# Fitting a helical minibinder to an HTH cro/C1-type domain

A phenylalanine on a helix of the target, a bacterial HTH cro/C1-type domain-containing protein, marks this binding site. Two helices of an 87-residue minibinder close around its ring and extend over the neighboring helices and loops.

Target sequence: MSMKNPPHPGLVVLGECIEPFGLSITDAATALGVTRNTLSELVNGKRGISPEMAVRLAKVFGGTEDGWLVQQAHYELAQVRRDQIKVRRLHVA

Starting binder: SVSESDLNEEEKAIVRKLFPYFLSMFRAFRRRKRAEMGSDSDEVVAEADALLFPIIMRALRRKYPGLSKKQVRKIVELLFKLAEAAA

Modelled complex:
Amino acid sequence: MSMKNPPHPGLVVLGECIEPFGLSITDAATALGVTRNTLSELVNGKRGISPEMAVRLAKVFGGTEDGWLVQQAHYELAQVRRDQIKVRRLHVA
Amino acid sequence: SVSESDLNEEEKAIVRKLFPYFLSMFRAFRRRKRAEMGSDSDEVVAEADALLFPIIMRALRRKYPGLSKKQVRKIVELLFKLAEAAA
Repeated sequence: MSMKNPPHPGLVVLGECIEPFGLSITDAATALGVTRNTLSELVNGKRGISPEMAVRLAKVFGGTEDGWLVQQAHYELAQVRRDQIKVRRLHVA
Repeated sequence: SVSESDLNEEEKAIVRKLFPYFLSMFRAFRRRKRAEMGSDSDEVVAEADALLFPIIMRALRRKYPGLSKKQVRKIVELLFKLAEAAA
């Protein structure tokens, strides 16, 4: 069951992967094999978890590639303004 | 080499808390270096560990500023020893 208002996935990375070990953003980025700017953008909510990043997170910190991607997808779905989408079901004969 | 008996109870508690996180990074660094070099030699593994060691030293000295450098090194060395045994 997904949360109604899930945190940005970058905050989850920060709180579950980086902070428990005391890593700096620079050292966490080195561990992930990405630039500091890339990781900084993720943890500050300016960038989502791409498939490549999901693989890196799973390999370095644990969890599953799919788990990280599903978390990103749940976050993105929670941002959708459903009341602004005016469509109806097509009837199939 | 460092053993669990070389650590006091606070240091042991830190090792127990951090080990799952450390083990994941330990395996990841070795896996990445093996892939980069196309080899599983002792030299490649040692290089992976050497890249990880200073990262963990810096992180734990930051997280536990009340511990001396020597105390933090004992913790890190035990983490590596336990991870090697679990590999």

Nothing here was measured: both the structures and the effects on binding are a model's predictions.

Target residues are always identified as such, and all others belong to the binder. At the start, L18, Y21, F22 and M25 of binder helix 1 and I56 of helix 2 surround that phenylalanine, target F21. Each step compares a variant with the reference, meaning the best design so far.

## The rim of the site

Step 1. Is Y21R, in helix 1, a good idea or a bad idea for binding?

Result: A good idea; predicted affinity rises sharply. Tyrosine only rests against target F21. Arginine keeps that contact and adds a hydrogen bond to the backbone of target E16, while L60 also comes to lie against target F21. A long nonpolar stem ending in hydrogen-bond donors probably suits this border between a ring and a polar surface. Y21R is carried forward.

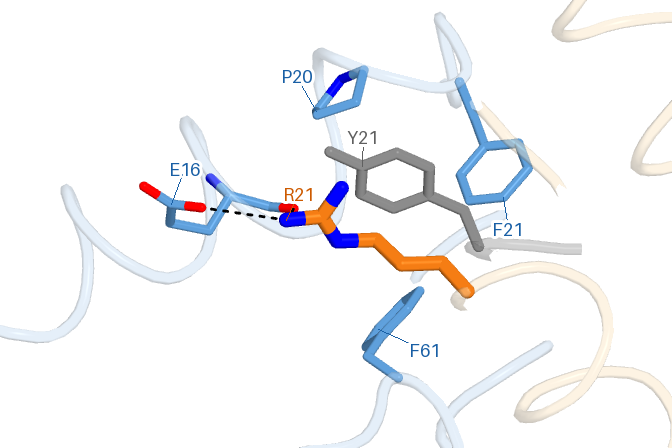
Y21R, with the old side chain in gray, the new one in orange, and target E16, P20, F21 and F61 in blue. Here and below, any dashes link polar atoms that lie close in one sampled model; the description keeps to bonds found in a majority of the models.

Step 2. Which way does affinity move with R62L, in helix 2?

Result: Downward, in the prediction. Arginine hydrogen-bonds to the backbone of target G22 and lies against target S24. Leucine's side chain cannot form that bond and finds no steady partner, and a new contact between L18 and target P20 apparently fails to compensate. R62 stays.

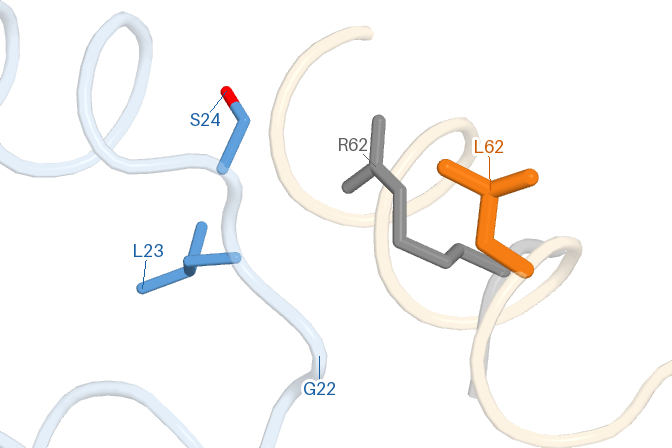
R62L beside target G22, L23 and S24.

Step 3. Does R31W, in helix 1, weaken or strengthen binding?

Result: It weakens modelled binding. The mutation removes a positive charge from beside the positive target K59, but tryptophan makes no lasting contact of its own. Binder S24 also loses its hydrogen bonds to the backbone of target K59, V60 and G62, which may outweigh any relief from repulsion. The reference is unchanged.

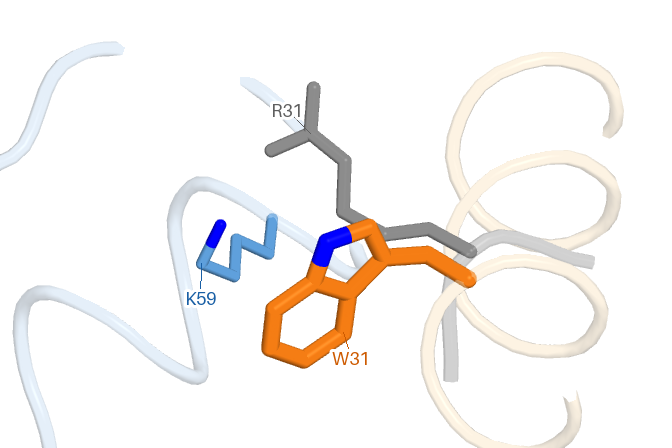
R31W beside target K59.

Step 4. With A59S in helix 2, would you call the binder stronger or weaker?

Result: Neither; predicted binding is comparable. Alanine touches target F21, G22 and L23, and the slightly larger, polar serine keeps only the last of these. New contacts of L18 with target P20 and R21 with target C17 may balance the loss. Serine is not adopted.

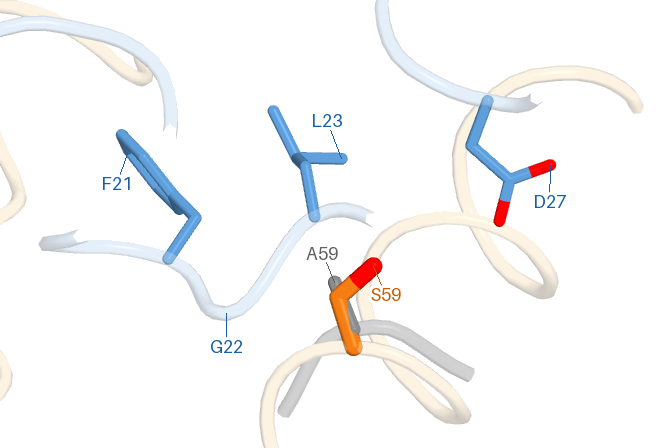
A59S with target F21, G22, L23 and D27.

Step 5. A colleague asks whether R31E + A87Q binds more poorly or more strongly than the reference. What is your opinion?

Result: More strongly, the model predicts. In helix 1, glutamate turns the like-charge pairing with target K59 into a salt bridge, and R21 gains a contact with target F61. Residue 87, at the end of the chain, has no steady target contact in either form. The charge reversal is the likelier cause, though neither mutation is tested alone. Both are carried forward.

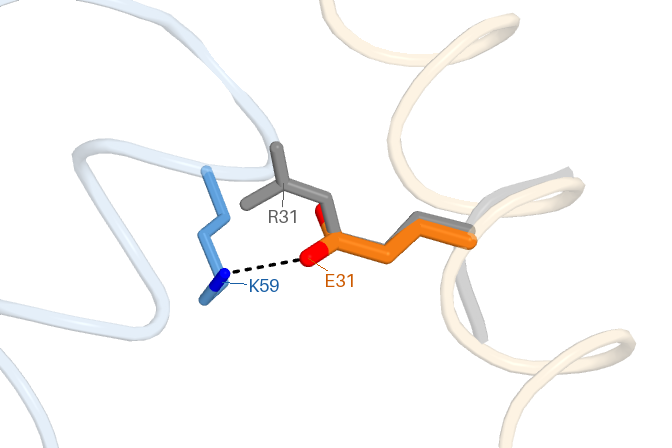
R31E beside target K59.

## The central ring and its flanks

Step 6. How would binding shift if helix 1 took on F22L?

Result: It is expected to weaken. Phenylalanine sits against target F21, whereas leucine hardly reaches it, suggesting that the smaller side chain leaves the ring poorly covered. R21 also loses target F61, and binder S24 loses its bonds to the backbone of target K59 and V60. F22 stays.

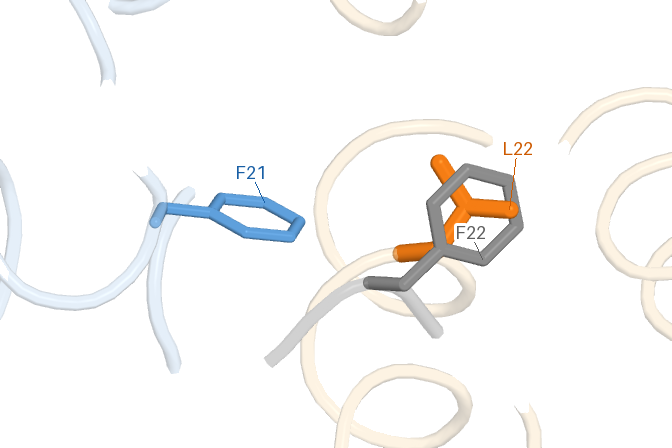
F22L beside target F21.

Step 7. Is E31Y + R62T, one mutation in each helix, a good idea or a bad one?

Result: A bad one; predicted binding drops steeply. Tyrosine gives up the salt bridge with target K59. The short threonine only grazes target G22, losing arginine's hydrogen bond there and its contact with target S24. Binder R21 and S24 suffer the same losses as in step 6. This pair alone cannot show how the cost divides, and neither mutation is kept.

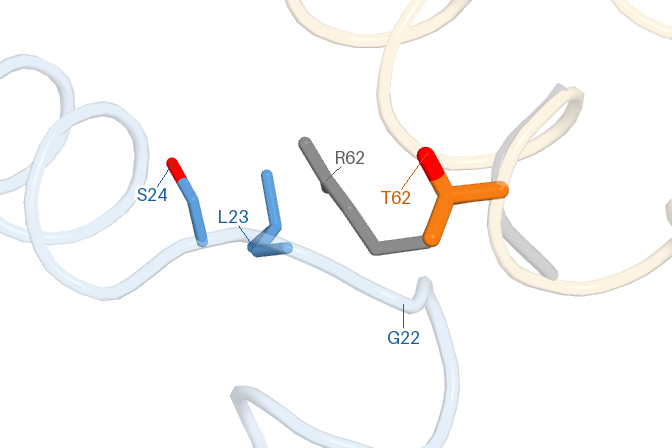
R62T beside target G22, L23 and S24.

Step 8. In which direction does K63F, in helix 2, move affinity?

Result: Far downward, by prediction. Lysine runs along target P20 and G22 and hydrogen-bonds to the backbone of target E19. A rigid phenyl ring offers no such donor, but the variant cannot be placed reliably on the target, so any structural explanation is a guess. K63 stays.

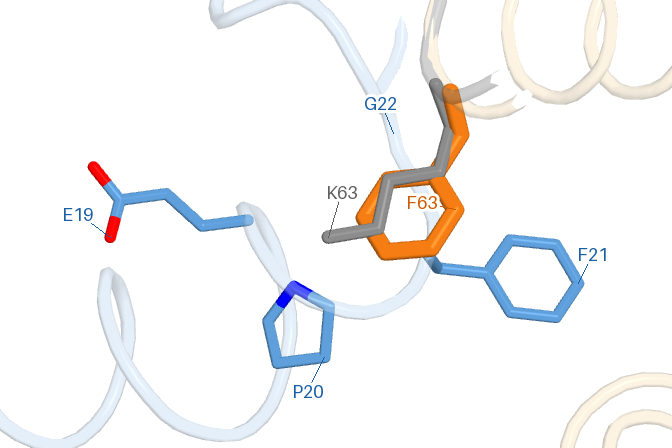
K63F with target E19, P20, F21 and G22.

Step 9. Does F29M, in helix 1, strengthen or weaken binding?

Result: Neither; computed binding is steady. Both side chains lean on target A31, whose small nonpolar surface seems as well served by a flexible chain as by a ring. The reference keeps F29.

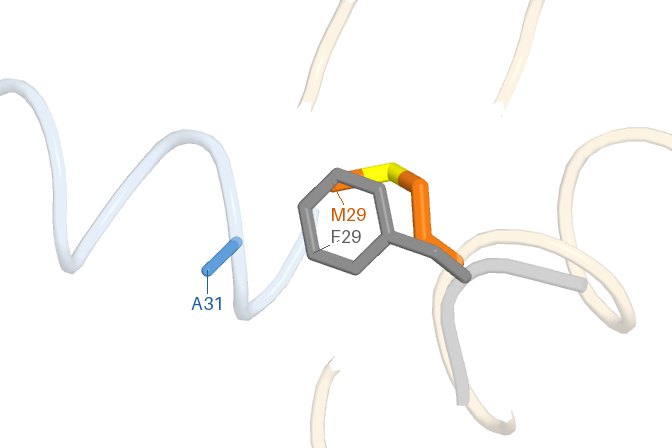
F29M beside target A31.

Step 10. If R21D were made in helix 1, would the binder be stronger or weaker?

Result: Weaker, in the model. Aspartate still touches target F21, but loses the hydrogen bonds to the backbone of target E16 and F61, along with the packing against the latter. A short acid cannot donate to backbone carbonyls as arginine can, which plausibly explains the drop. Elsewhere, R32 comes close to the like-charged target R56 and binder S24 loses its bond to target K59, although K63 gains one to target P20. R21 stays.

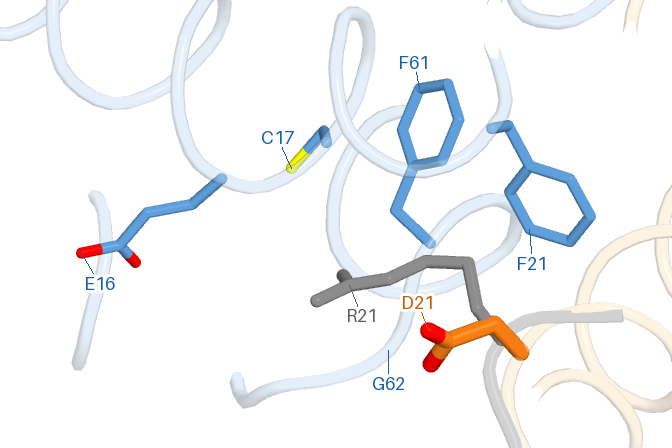
R21D with target E16, C17, F21, F61 and G62.

## Where helix 2 crosses the target

Step 11. Your colleague wonders whether A59G binds more poorly or more strongly than the reference. What would you say?

Result: It is predicted to bind more strongly. Alanine presses on target G22 and L23, while glycine only brushes them and target F21. The gains appear elsewhere: L60 forms a backbone-to-backbone hydrogen bond with target F21, R21 makes a salt bridge with target E16, and L18 reaches target P20. Contacts of R21 with target F61 and K63 with target G22 are lost. Glycine usually costs helix stability, but removing the methyl group may let the backbones approach in a way serine does not. A59G is carried forward.

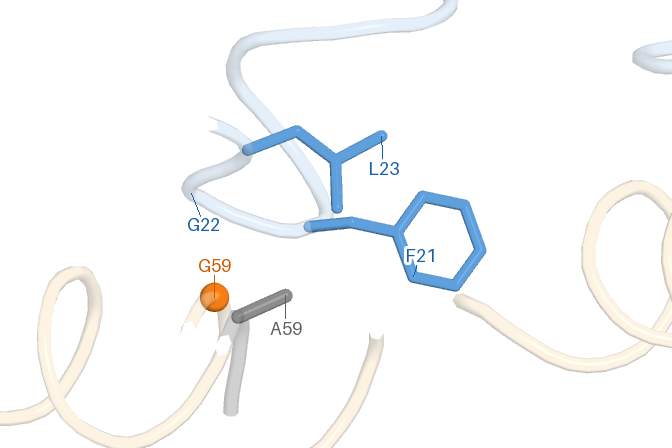
A59G beside target F21, G22 and L23.

Step 12. How would binding shift with L60A, one residue along?

Result: It is not expected to shift. Alanine loses leucine's packing against target F21 but retains the hydrogen bond between their backbones, which needs no particular side chain. The extra bulk therefore seems dispensable. The reference keeps L60.

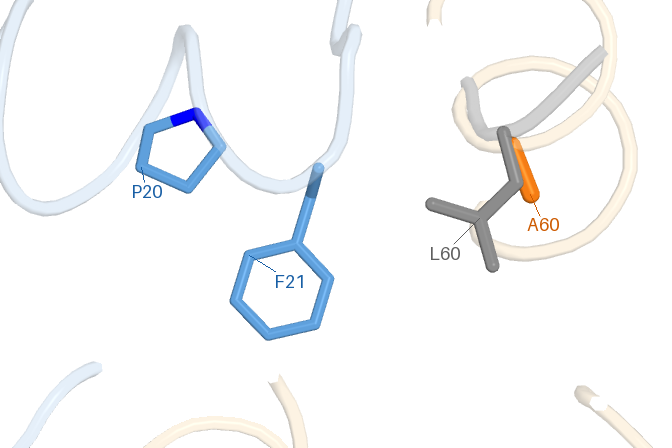
L60A beside target P20 and F21.

Step 13. A28R + I55V: good idea or bad idea for binding?

Result: A bad idea, with a large fall in predicted affinity. In helix 1, arginine keeps alanine's contact with target V60 and extends to target K59. In helix 2, valine touches target D27 as isoleucine does. Meanwhile R21 loses its contact with target C17 and its bond to the backbone of target F61. A bulky cation beside a lysine could displace helix 1, but the effect of I55V is not separated from it. Neither is kept.

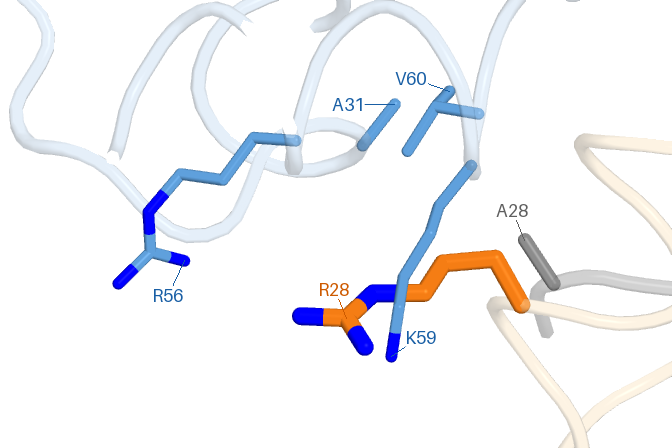
A28R with target A31, R56, K59 and V60.

## Along helix 1

Step 14. Which way does affinity go with L18Y + F22W?

Result: Steeply downward, as computed. Leucine lies against target P20 and F21; tyrosine keeps the ring contact and hydrogen-bonds to the proline's backbone. Tryptophan, despite its size, scarcely meets target F21, where phenylalanine fits closely. R21 also loses its salt bridge with target E16, its contact with target C17 and its bond to target F61. Two enlarged side chains may together overcrowd this pocket. The reference stands.

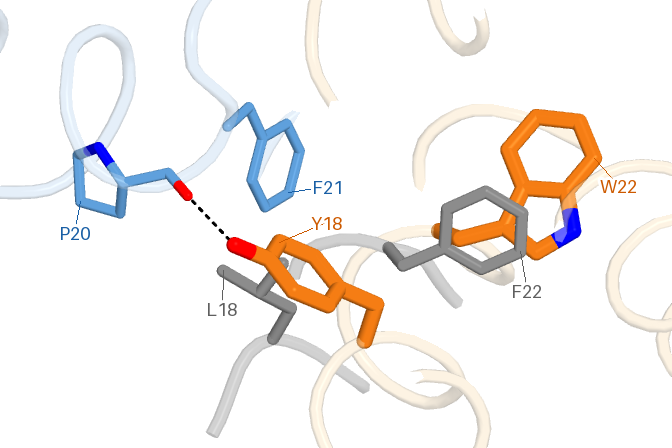
L18Y + F22W beside target P20 and F21.

Step 15. Does L18I + R32M weaken or strengthen binding?

Result: It weakens predicted binding. Isoleucine touches target P20 and F21 just as leucine does. Methionine loses arginine's hydrogen bonds to the backbone of target T30 and A31 and gains nothing steady. That is the visible loss, but isoleucine's different branching could also matter. Neither is kept.

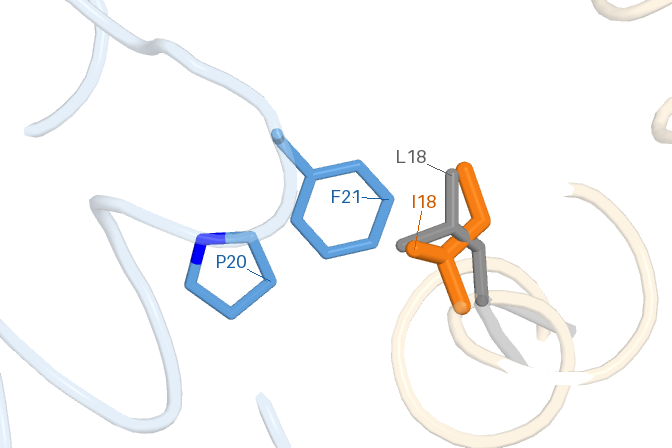
L18I beside target P20 and F21.

Step 16. Would you call the R32K variant a stronger or a weaker binder?

Result: Neither; the model finds it comparable. Lysine also loses the bonds to target T30 and A31 and has no stable partner, so those bonds alone are unlikely to explain step 15. Either positive charge helps here in a way the contacts do not show, or L18I contributes to that drop. R32 stays.

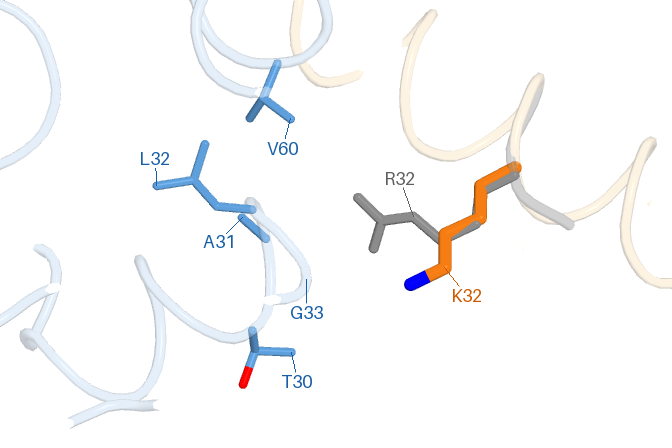
R32K with target T30, A31, L32, G33 and V60.

## Around the target's proline and loop

Step 17. Your colleague now asks whether K63R, in helix 2, binds more poorly or more strongly. What is your view?

Result: Predicted binding is comparable. Lysine rests on target P20, while arginine skims target E19, P20, F21 and G22. Set against K63F, this suggests that a flexible, positive side chain matters more than its exact contacts. K63 remains.

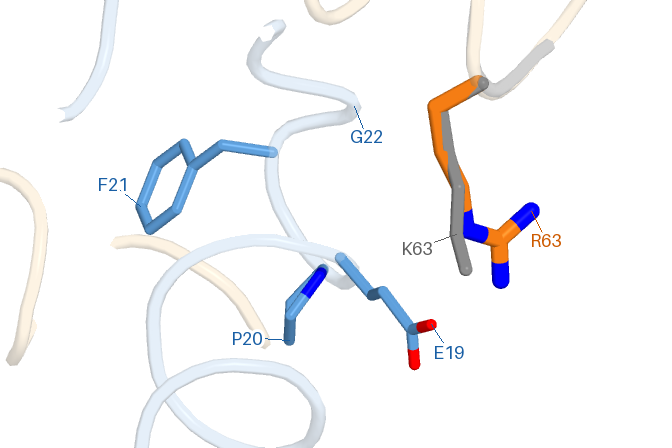
K63R with target E19, P20, F21 and G22.

Step 18. How would binding shift if helix 2 took on R62T alone?

Result: Probably not at all, according to the model. Threonine gives up the hydrogen bond to target G22 and only grazes that residue, so the bond appears dispensable in this reference. A small polar side chain may suit this loop better than the leucine of step 2. Suspicion for step 7 shifts toward E31Y, although the reference has since acquired G59, which limits both comparisons. R62 stays.

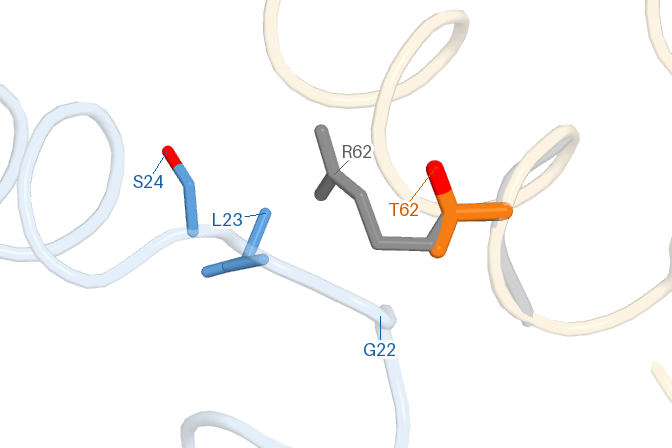
R62T with target G22, L23 and S24.

Step 19. Is L18N + R62F, spanning both helices, a good idea or a bad idea?

Result: A bad idea; computed binding drops. Asparagine keeps target F21 but loses target P20, and phenylalanine replaces the hydrogen bond to target G22 with simple packing. R21 gains target F61 but loses its salt bridge with target E16 and its contact with target C17, while L60 loses its backbone bond to target F21. A polar residue in the nonpolar cluster, a ring against the loop, or both could be responsible. Neither is kept.

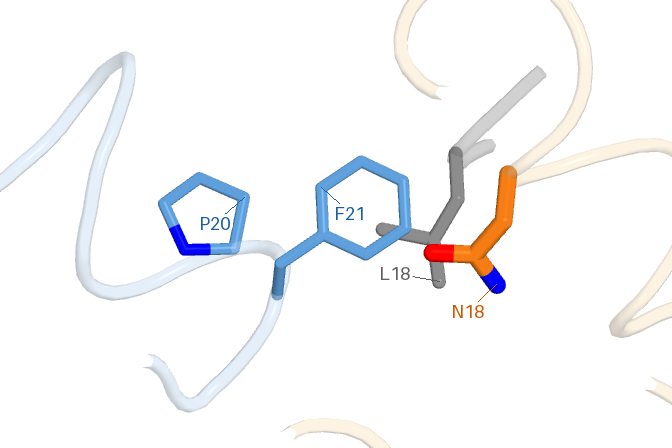
L18N beside target P20 and F21.

## The whole interface

The best design in the series is that of step 11, carrying Y21R + R31E + A59G + A87Q. It is predicted to bind far better than the start, and its interface is modelled with confidence.

Final binder: SVSESDLNEEEKAIVRKLFPRFLSMFRAFRERKRAEMGSDSDEVVAEADALLFPIIMRGLRRKYPGLSKKQVRKIVELLFKLAEAAQ

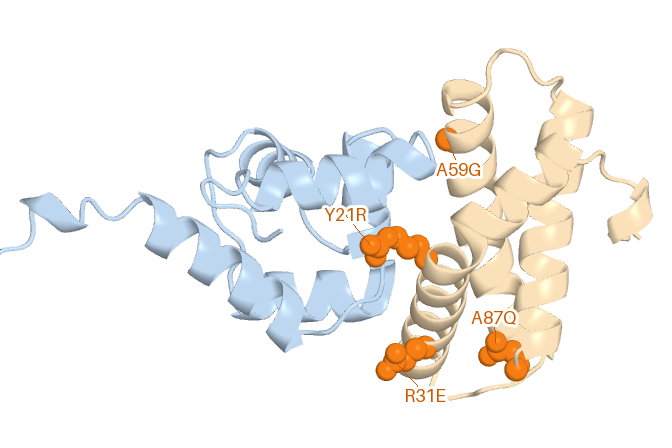
The final complex, with the target in pale blue, the binder in pale orange, and side chains that differ from the start as orange spheres.

The predictions favor a close-fitting nonpolar cluster around target F21, built from L18, F22, M25 and I56, with M25 also reaching target V60 and F61. Phenylalanine is preferred over leucine at binder position 22. Every variant that changes L18 fares worse, though each includes a second mutation.

Around that cluster, they favor arginine at binder position 21, where it can both touch the ring and bond to target E16. Glycine is preferred at 59, next to the backbone bond between residue 60 and target F21. Glutamate appears best at 31, facing target K59, although its salt bridge is not among the final model's steady contacts. R58 pairs with target D27 but is never varied.

The model tolerates F29M, R32K, L60A, R62T and K63R individually, without gain. It argues against an acid at binder position 21, tryptophan at 31, leucine at 62 and especially phenylalanine at 63. On the evidence of paired mutations, it also disfavors enlarging 18 and 22 together, or combining arginine at 28 with valine at 55.